The target is a glutaredoxin family protein from Rhodocyclales: MAALRVLIHEWCHLCHDLLTDLAPVARELELSVEVVDLAGEPELEARWGEFVPVVMAGDKALCHYHLDADAVRAHFRNFR

The starting antibody Fv, numbered sequentially along each chain: VH: EVQLVESGGGLVQPGGSLRLSCAASGFTFSRTGMTWVRQAPGKGLEWVSVIDSDGDTDYADSVKGRFTISRHNSKNTLFLQMNSLRAEDTAVYYCARDIAPGVWSVWGQGTTVTVSS VL: DIQMTQSPSSLSASVGDRVTITCRASQSIGDDLNWYQQKPGKAPKLLIFASVYRLTGAPSRFSGSGSGTDFTLTISSLQPEDFATYYCQQSDEDSPPTFGQGTKLEIK

Computed backbone of the complex, before any changes:
């Protein structure tokens, strides 16, 4: 099962908006989504904190701040 | 590591008062909403009160006028002042951090309040 | 206030079973439905929020679905450590947060 990880901060307006936009795309592509709260992740916070929210596939960032649905679809097109 | 540690629970007579504290660490306390949730013995979970990052508060109807939530941001501490306690306030009280409004990602271990004569 | 009704109140299942727990809201809450696991003597643990999003630390065998008034938590292959009580909770911003009454899951 293909999966996405979304890196977030608590009480983050952009994060909420991105997750709202992501839900239908993840459903369309049959992806599971794991959400990572960076408060407990010092190494990820150091690397990605300024870019939150970040949509990740494995170690690759597909988009940040705002959902790029086309980037997500393109990434998983070849792995379906 | 994100941690929440409650204290201040105990045995109190009806009509008495208690003040609960919740010490927070491992995150930027001043930027998050904080919540109290309670659980009576053998019962389900009940939301009690929330305080947001701006200091705005809200309360369950069952505790309005008797309980006051507050925060001290420079000391990373959340409080619940409980006055005019009743037997039905007997519960384990948890503090929780809101990852989003009304979504509680981190909980303390709880502190027990027993209201009995 | 928005009432949350869970089904069933309790169930017994065997290791390896697929388990489904449902939650119904008395009015539409969009996707604002969260799932918690609570083991005896412990604080609740957030598993799923916004109906479908699994928080890191929750095992991948847990999944959520639903929108509006009807929501489902699924455990794809039950493990012995999944013995617990499960609560749904709505976080609609226009209403006070409310919990379902809980579903006690016992492992046969």
């Amino acid at each position: 099962m293909a999966a996405l990880r979304v890196l977030i901060h608590e009480w983050c307006h952009l994060c909420h908006d991105l997750l709202t936009d992501l839900a239908p795309v993840a459903r369309e592509l049959e992806l599971s989504v794991e959400v990572v709260d960076l408060a407990g992740e010092p190494e990820l916070e150091a690397r990605w904190g300024e870019f939150v929210p970040v949509v990740m596939a494995g170690d690759k960032a597909l988009c940040h701040y705002h959902l790029d649905a086309d980037a997500v679809r393109a990434h998983f097109r070849n792995f379906r | 590591e994100v941690q929440l540690v409650e204290s201040g629970g105990g045995l109190v007579q009806p009509g008495g008062s208690l003040r609960l504290s919740c010490a927070a660490s491992g995150f930027t306390f001043s930027r998050t909403g904080m919540t109290w949730v309670r659980q009576a013995p053998g019962k389900g979970l009940e939301w009690v009160s929330v305080i947001d990052s701006d200091g705005d508060t809200d309360y369950a109807d069952s505790v309005k006028g008797r309980f006051t939530i507050s925060r001290h941001n420079s000391k990373n501490t959340l409080f619940l002042q409980m006055n005019s306690l009743r037997a039905e306030d007997t519960a384990v009280y948890y503090c929780a951090r809101d990852i989003a409004p009304g979504v509680w990602s981190v909980w303390g271990q709880g502190t027990t309040v027993t209201v009995s004569s | 206030d928005i009432q949350m009704t869970q089904s069933p109140s309790s169930l017994s299942a065997s290791v390896g079973d697929r388990v489904t727990i449902t939650c119904r809201a008395s009015q539409s809450i969009g996707d604002d439905l969260n799932w918690y696991q609570q083991k005896p003597g412990k604080a609740p643990k957030l598993l799923i929020f916004a109906s479908v999003y699994r928080l890191t630390g929750a095992p991948s065998r847990f999944s959520g679905s639903g929108s509006g008034t009807d929501f489902t938590l699924t455990i794809s292959s039950l493990q012995p450590e999944d013995f617990a009580t499960y609560y749904c909770q709505q976080s609609d911003e226009d209403s006070p947060p409310t919990f379902g009454q809980g579903t006690k899951l016992e492992i046969k």

All structures and binding effects described here are computed predictions, not laboratory measurements.

Problem: Does heavy R97L+I99E+S105E tend to improve or spoil binding?

Solution: It spoils predicted binding badly, so the start remains the working design. Originally, heavy Arg97 forms a salt bridge with target Asp37, heavy Ile99 lies against target Ile8, Glu10 and Asp37, and heavy Ser105 grazes Asp37. The candidate cannot be placed reliably, but removing a positive charge and adding negative ones probably suits this acidic patch poorly.

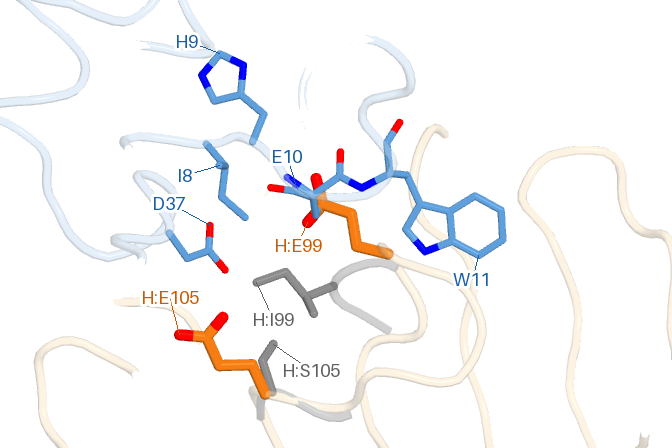
Heavy I99E+S105E laid onto the earlier pose near target Ile8, Glu10 and Asp37, with old side chains gray, new ones orange and target residues blue. Only one of the repeated predictions is pictured each time, with dashes for its possible hydrogen bonds; the text follows the consensus of the predictions, so the two can differ.

Problem: Would heavy S105H help or hurt the interaction?

Solution: Neither, really, in the prediction, and it is not kept. Histidine rests against target Asp37 and hydrogen bonds to it, where serine hardly reaches, yet the added contact brings no clear benefit.

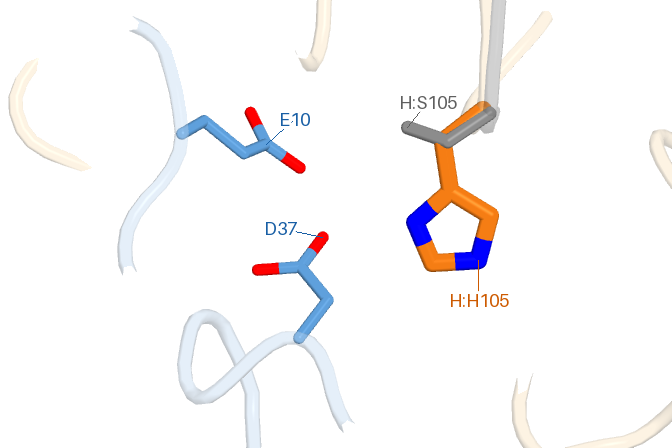
Heavy S105H beside target Glu10 and Asp37.

Problem: Is it true, as a colleague thinks, that heavy G33V+D98E+I99L binds more poorly than the working design?

Solution: No, it is predicted to bind more strongly and becomes the working design. Heavy Val33 meets target Trp11, which glycine only brushed, while heavy Glu98 and Leu99 keep their predecessors' contacts. Heavy Thr32 and Asp52 lose touch with target Glu10 and Trp11, respectively. The fit around the tryptophan may be better, but no single mutation can take the credit.

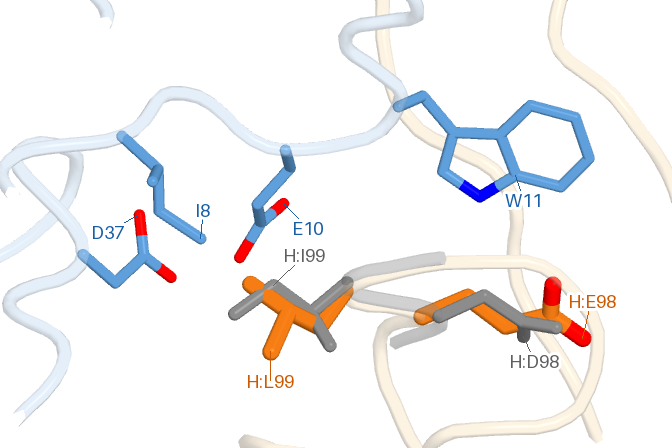
Heavy D98E+I99L with target Ile8, Glu10, Trp11 and Asp37.

Problem: Is heavy A100F likely to improve or spoil binding?

Solution: It improves predicted binding and is carried forward. Alanine in this CDR-H3 position only skims target Trp11, whereas phenylalanine reaches target Ile8 on a strand and Cys15, His16 and Leu19 on a helix. The ring plausibly fills a largely hydrophobic space between them. Elsewhere, light Asp31 gains a salt bridge with target Arg27, and heavy Leu99 leaves target Asp37.

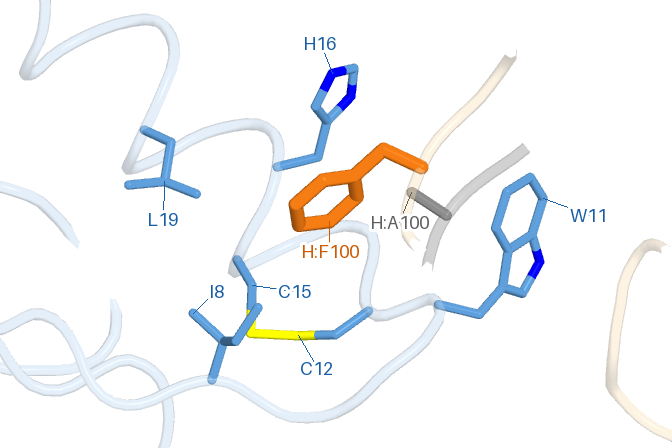
Heavy A100F among target Ile8, Cys15, His16 and Leu19.

Problem: Would light L55V help or hurt?

Solution: It hurts in the model, so leucine stays. Neither side chain makes much target contact, but light Arg54 loses its salt bridge with target Glu34, and light Thr56 its packing against target Glu34 and Val36. Leucine may help hold these CDR-L2 neighbours in position.

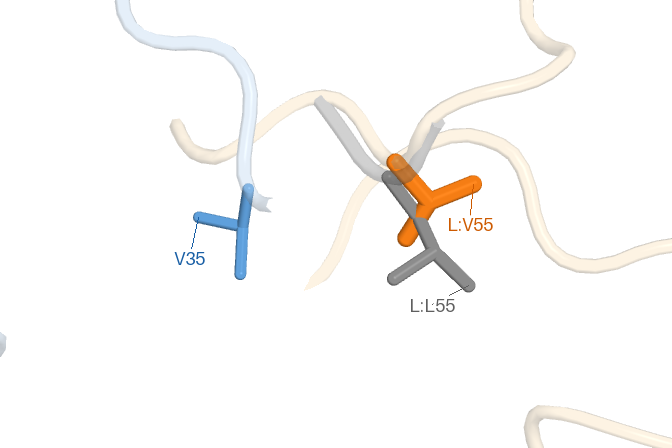
Light L55V near target Val35.

Problem: A colleague expects heavy P101D to weaken binding. Does it?

Solution: No, predicted binding is comparable, and proline stays. Aspartate leans on target Trp11 as proline does, suggesting that this contact does not require the proline ring.

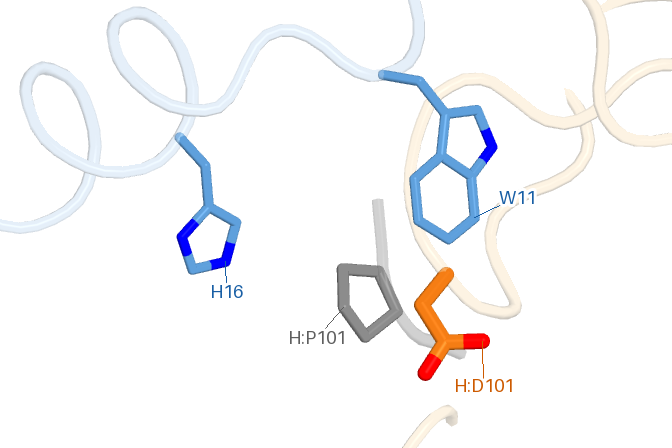
Heavy P101D with target Trp11 and His16.

Problem: Does light L55R tend to improve or spoil binding?

Solution: It is predicted to spoil it and is dropped. Leucine grazes target Val35, and arginine grazes both Glu34 and Val35. These marginal contacts do not explain the loss.

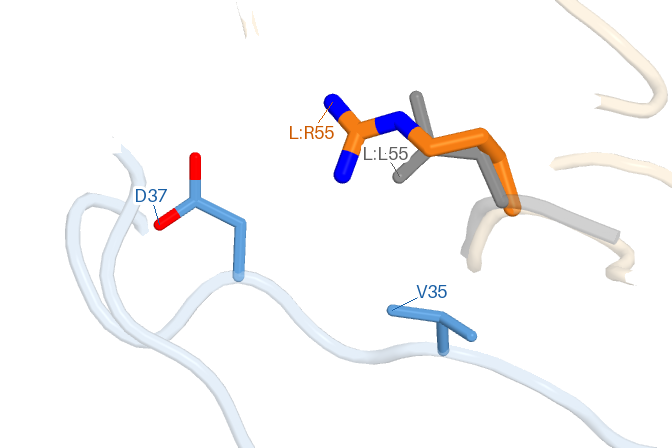
Light L55R near target Val35 and Asp37.

Problem: Would heavy R97S+F100W with light Y53T help or hurt?

Solution: The combination hurts greatly in the prediction, gives no dependable pose and is discarded. It removes heavy Arg97, now paired with target Glu10 and Asp37, and enlarges the ring at heavy position 100. It also shortens light Tyr53, which covers target Leu19, Ala23, Val33 and Val35. Any of these changes could be responsible.

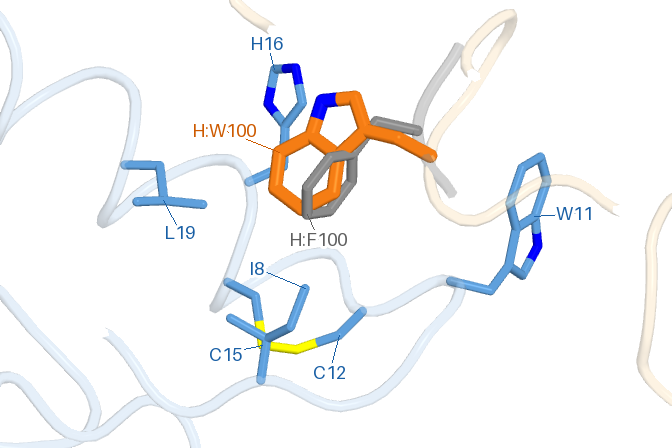
Heavy F100W among target Ile8, Cys15, His16 and Leu19.

Problem: Is it true that heavy V33S binds more poorly than the working design?

Solution: No, modelled binding is similar, and valine is retained. Serine gives up valine's contact with target Trp11 and finds no lasting replacement, so that contact seems dispensable.

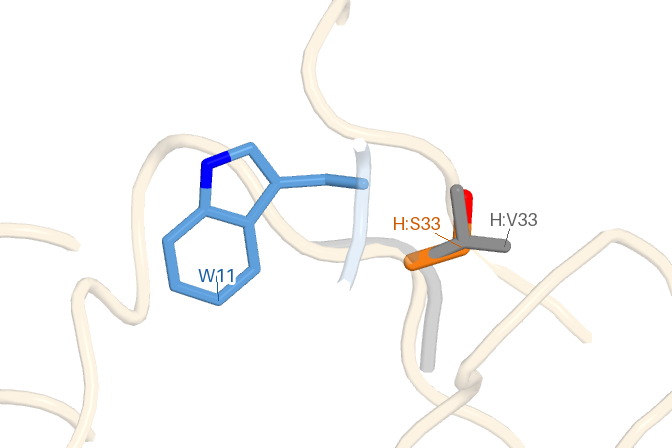
Heavy V33S beside target Trp11.

Problem: Does heavy F100A with light Y53L+L55F improve or spoil binding?

Solution: It spoils predicted binding severely and is not kept. Of the phenylalanine's partners, heavy Ala100 retains only target His16. Light Leu53 loses target Val35 and the tyrosine's hydrogen bonds, while light Phe55 stays peripheral. Heavy Leu99 also loses target Ile8 and its backbone hydrogen bond with target Trp11. Reduced hydrophobic coverage is a likely cause, though the mutations' shares cannot be separated.

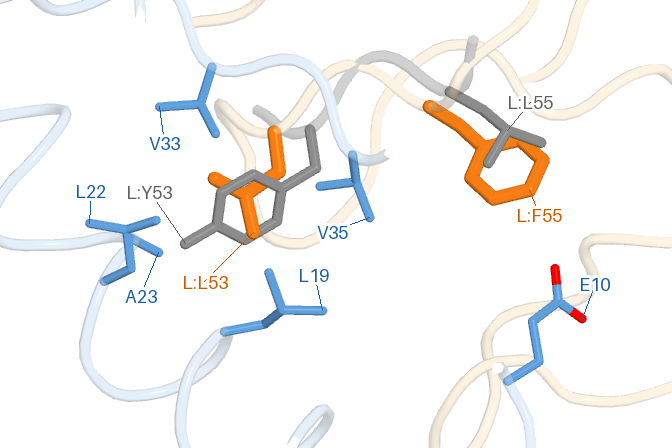
Light Y53L+L55F with target Leu19, Ala23, Val33 and Val35.

Problem: Would light F49V help or hurt the interaction?

Solution: It is predicted to hurt a great deal, so phenylalanine stays. This framework ring sits against target Leu19 and Val35, whereas valine makes no consistent contact. Light Arg54 also loses its backbone hydrogen bond with target Val33, and light Asp31 its salt bridge with target Arg27. The ring probably helps seat the light chain as well as covering a nonpolar patch.

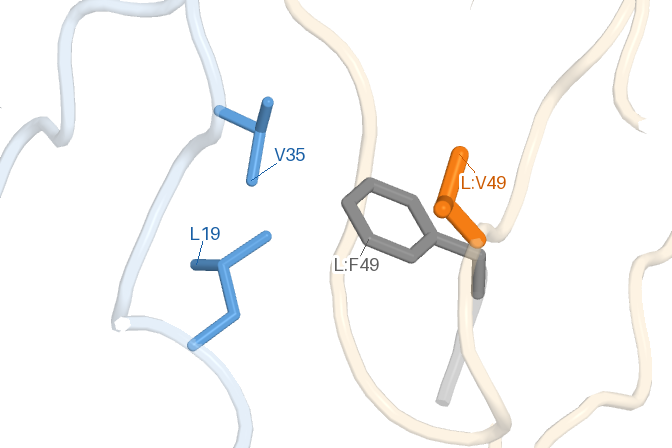
Light F49V beside target Leu19 and Val35.

Problem: A colleague thinks light Y53V binds more poorly than the working design. Is that so?

Solution: Yes, far more poorly by prediction, and it is discarded. Tyrosine spans the target's helix at Leu19 and Ala23 and its strand at Val33 and Val35, hydrogen bonding to the helix backbone. The candidate has no trustworthy pose, but valine is presumably too short to bridge these surfaces.

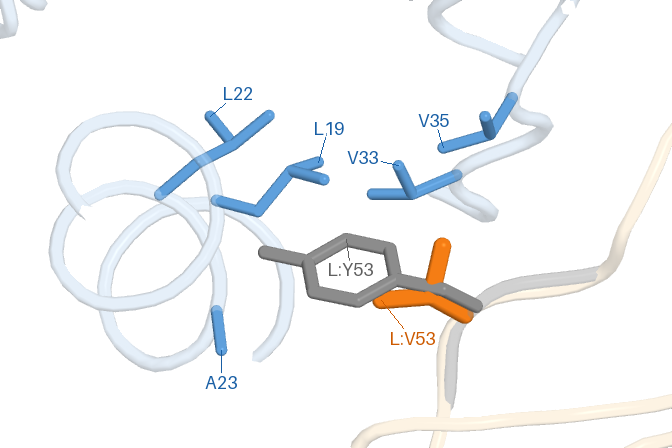
Light Y53V among target Leu19, Ala23, Val33 and Val35.

Problem: Is heavy R31L+F100V with light D31N likely to improve or spoil binding?

Solution: It spoils computed binding and is set aside. Heavy Val100 merely brushes target His16 in the space phenylalanine occupied, and neutral light Asn31 cannot keep the salt bridge with target Arg27. Heavy position 31 hardly meets target Trp11 with either residue. Both the lost packing and the lost charge pair may contribute.

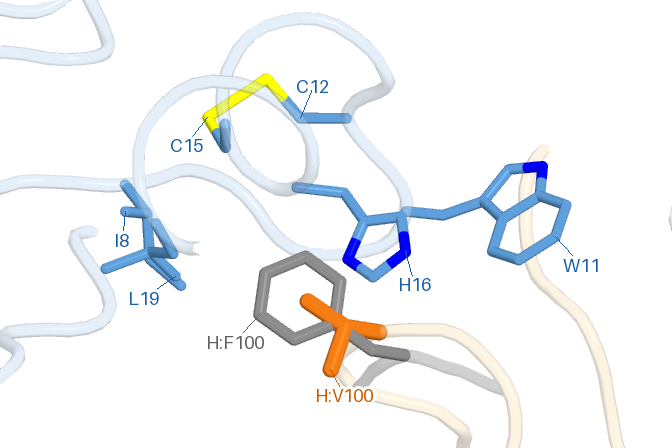
Heavy F100V with target Ile8, Cys15, His16 and Leu19.

Problem: Would light V52I help or hurt?

Solution: It helps in the prediction and joins the working design. Valine only just reaches target Arg27 and Val33, while isoleucine settles against target Ala23 and Arg27. Its extra carbon appears to close a small gap beside the helix.

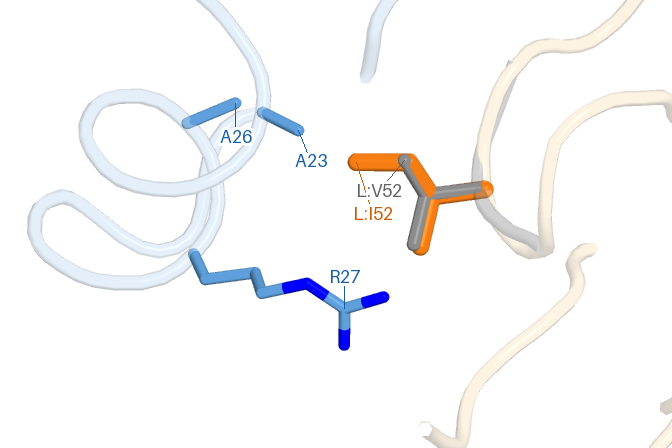
Light V52I beside target Ala23, Ala26 and Arg27.

Problem: Does heavy R31N with light S51G+I52V bind more poorly, as a colleague suspects?

Solution: Yes, predicted binding is weaker, and the working design stands. Light Val52 keeps target Arg27 but loses Ala23. Heavy Asn31 gives up a faint contact with target Trp11, and light Gly51, like serine, skims target Arg27. Undoing the isoleucine gain is a plausible cause, although the other mutations may matter too.

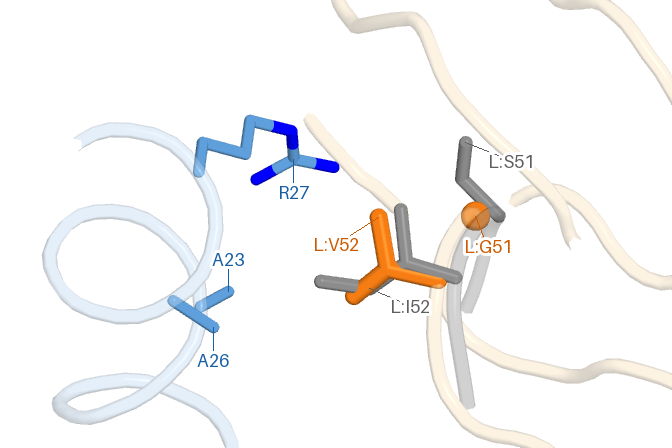
Light S51G+I52V near target Ala23, Ala26 and Arg27.

Problem: Does heavy T32S+E98D with light Y53F tend to improve or spoil binding?

Solution: It seems to do neither in the model and is not adopted. Light Phe53 loses the hydrogen bonds to the target backbone but still covers target Leu19, Ala23, Val33 and Val35. Heavy Asp98 stays against target Trp11, and heavy Ser32 loses a marginal contact with target Glu10. Unless the mutations offset one another, the tyrosine's ring matters more than its hydroxyl.

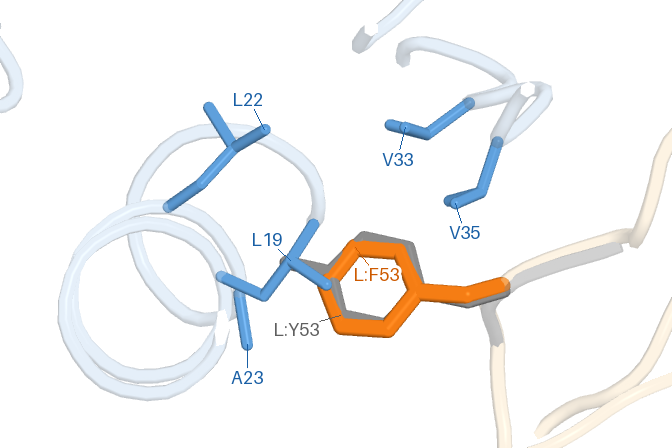
Light Y53F among target Leu19, Ala23, Val33 and Val35.

Problem: Would light F49E help or hurt the interaction?

Solution: It hurts predicted binding and is dropped. Glutamate scarcely reaches target Leu19 and Val35, which phenylalanine covers. A flexible, charged side chain is probably a poor substitute for a broad ring on this nonpolar surface.

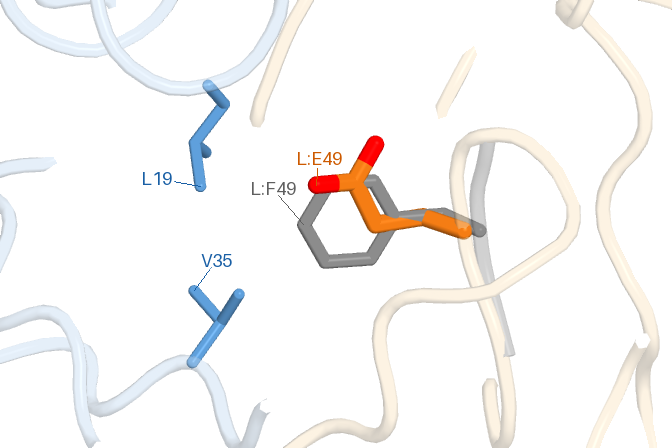
Light F49E beside target Leu19 and Val35.

The best design carries heavy G33V+D98E+I99L+A100F and light V52I. Its interface is modelled with confidence, and it is predicted to bind far better than the start.

Its sequence: VH: EVQLVESGGGLVQPGGSLRLSCAASGFTFSRTVMTWVRQAPGKGLEWVSVIDSDGDTDYADSVKGRFTISRHNSKNTLFLQMNSLRAEDTAVYYCARELFPGVWSVWGQGTTVTVSS VL: DIQMTQSPSSLSASVGDRVTITCRASQSIGDDLNWYQQKPGKAPKLLIFASIYRLTGAPSRFSGSGSGTDFTLTISSLQPEDFATYYCQQSDEDSPPTFGQGTKLEIK

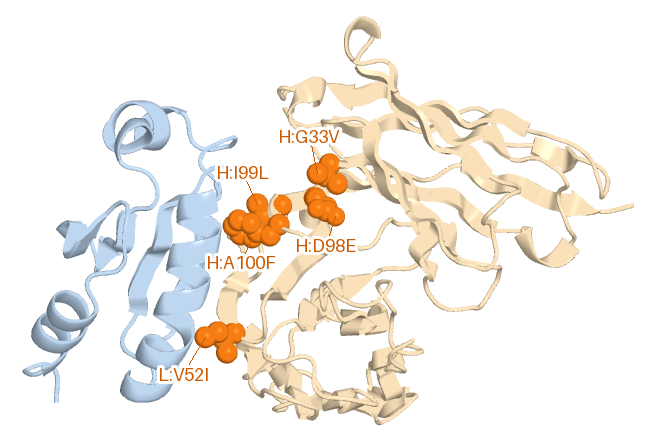
The final complex, with the target pale blue, the binder pale orange and side chains that differ from the start as orange spheres.

Against this target, the predictions favor aromatic rings over the hydrophobic surface where helix meets strand. Heavy Phe100, light Phe49 and light Tyr53 all converge on target Leu19, and phenylalanine appears acceptable at light position 53. Farther along the helix, isoleucine is favored over valine at light position 52.

Polar contacts surround these rings. Light Arg54 and Thr56 hydrogen bond along the target strand from Val33 to Val35, with leucine the preferred residue between them. Light Asp31 pairs with target Arg27, and heavy Arg97 with target Glu10 and Asp37, although neither charge is tested alone. Heavy Leu99 supplies nonpolar contact with target Ile8, while heavy positions 33, 101 and 105 tolerate the single mutations tried.

The predictions argue against swapping any of the central rings for a smaller or charged side chain and against replacing light Leu55. Less certainly, they also disfavor removing heavy Arg97 or adding negative charge opposite target Glu10 and Asp37.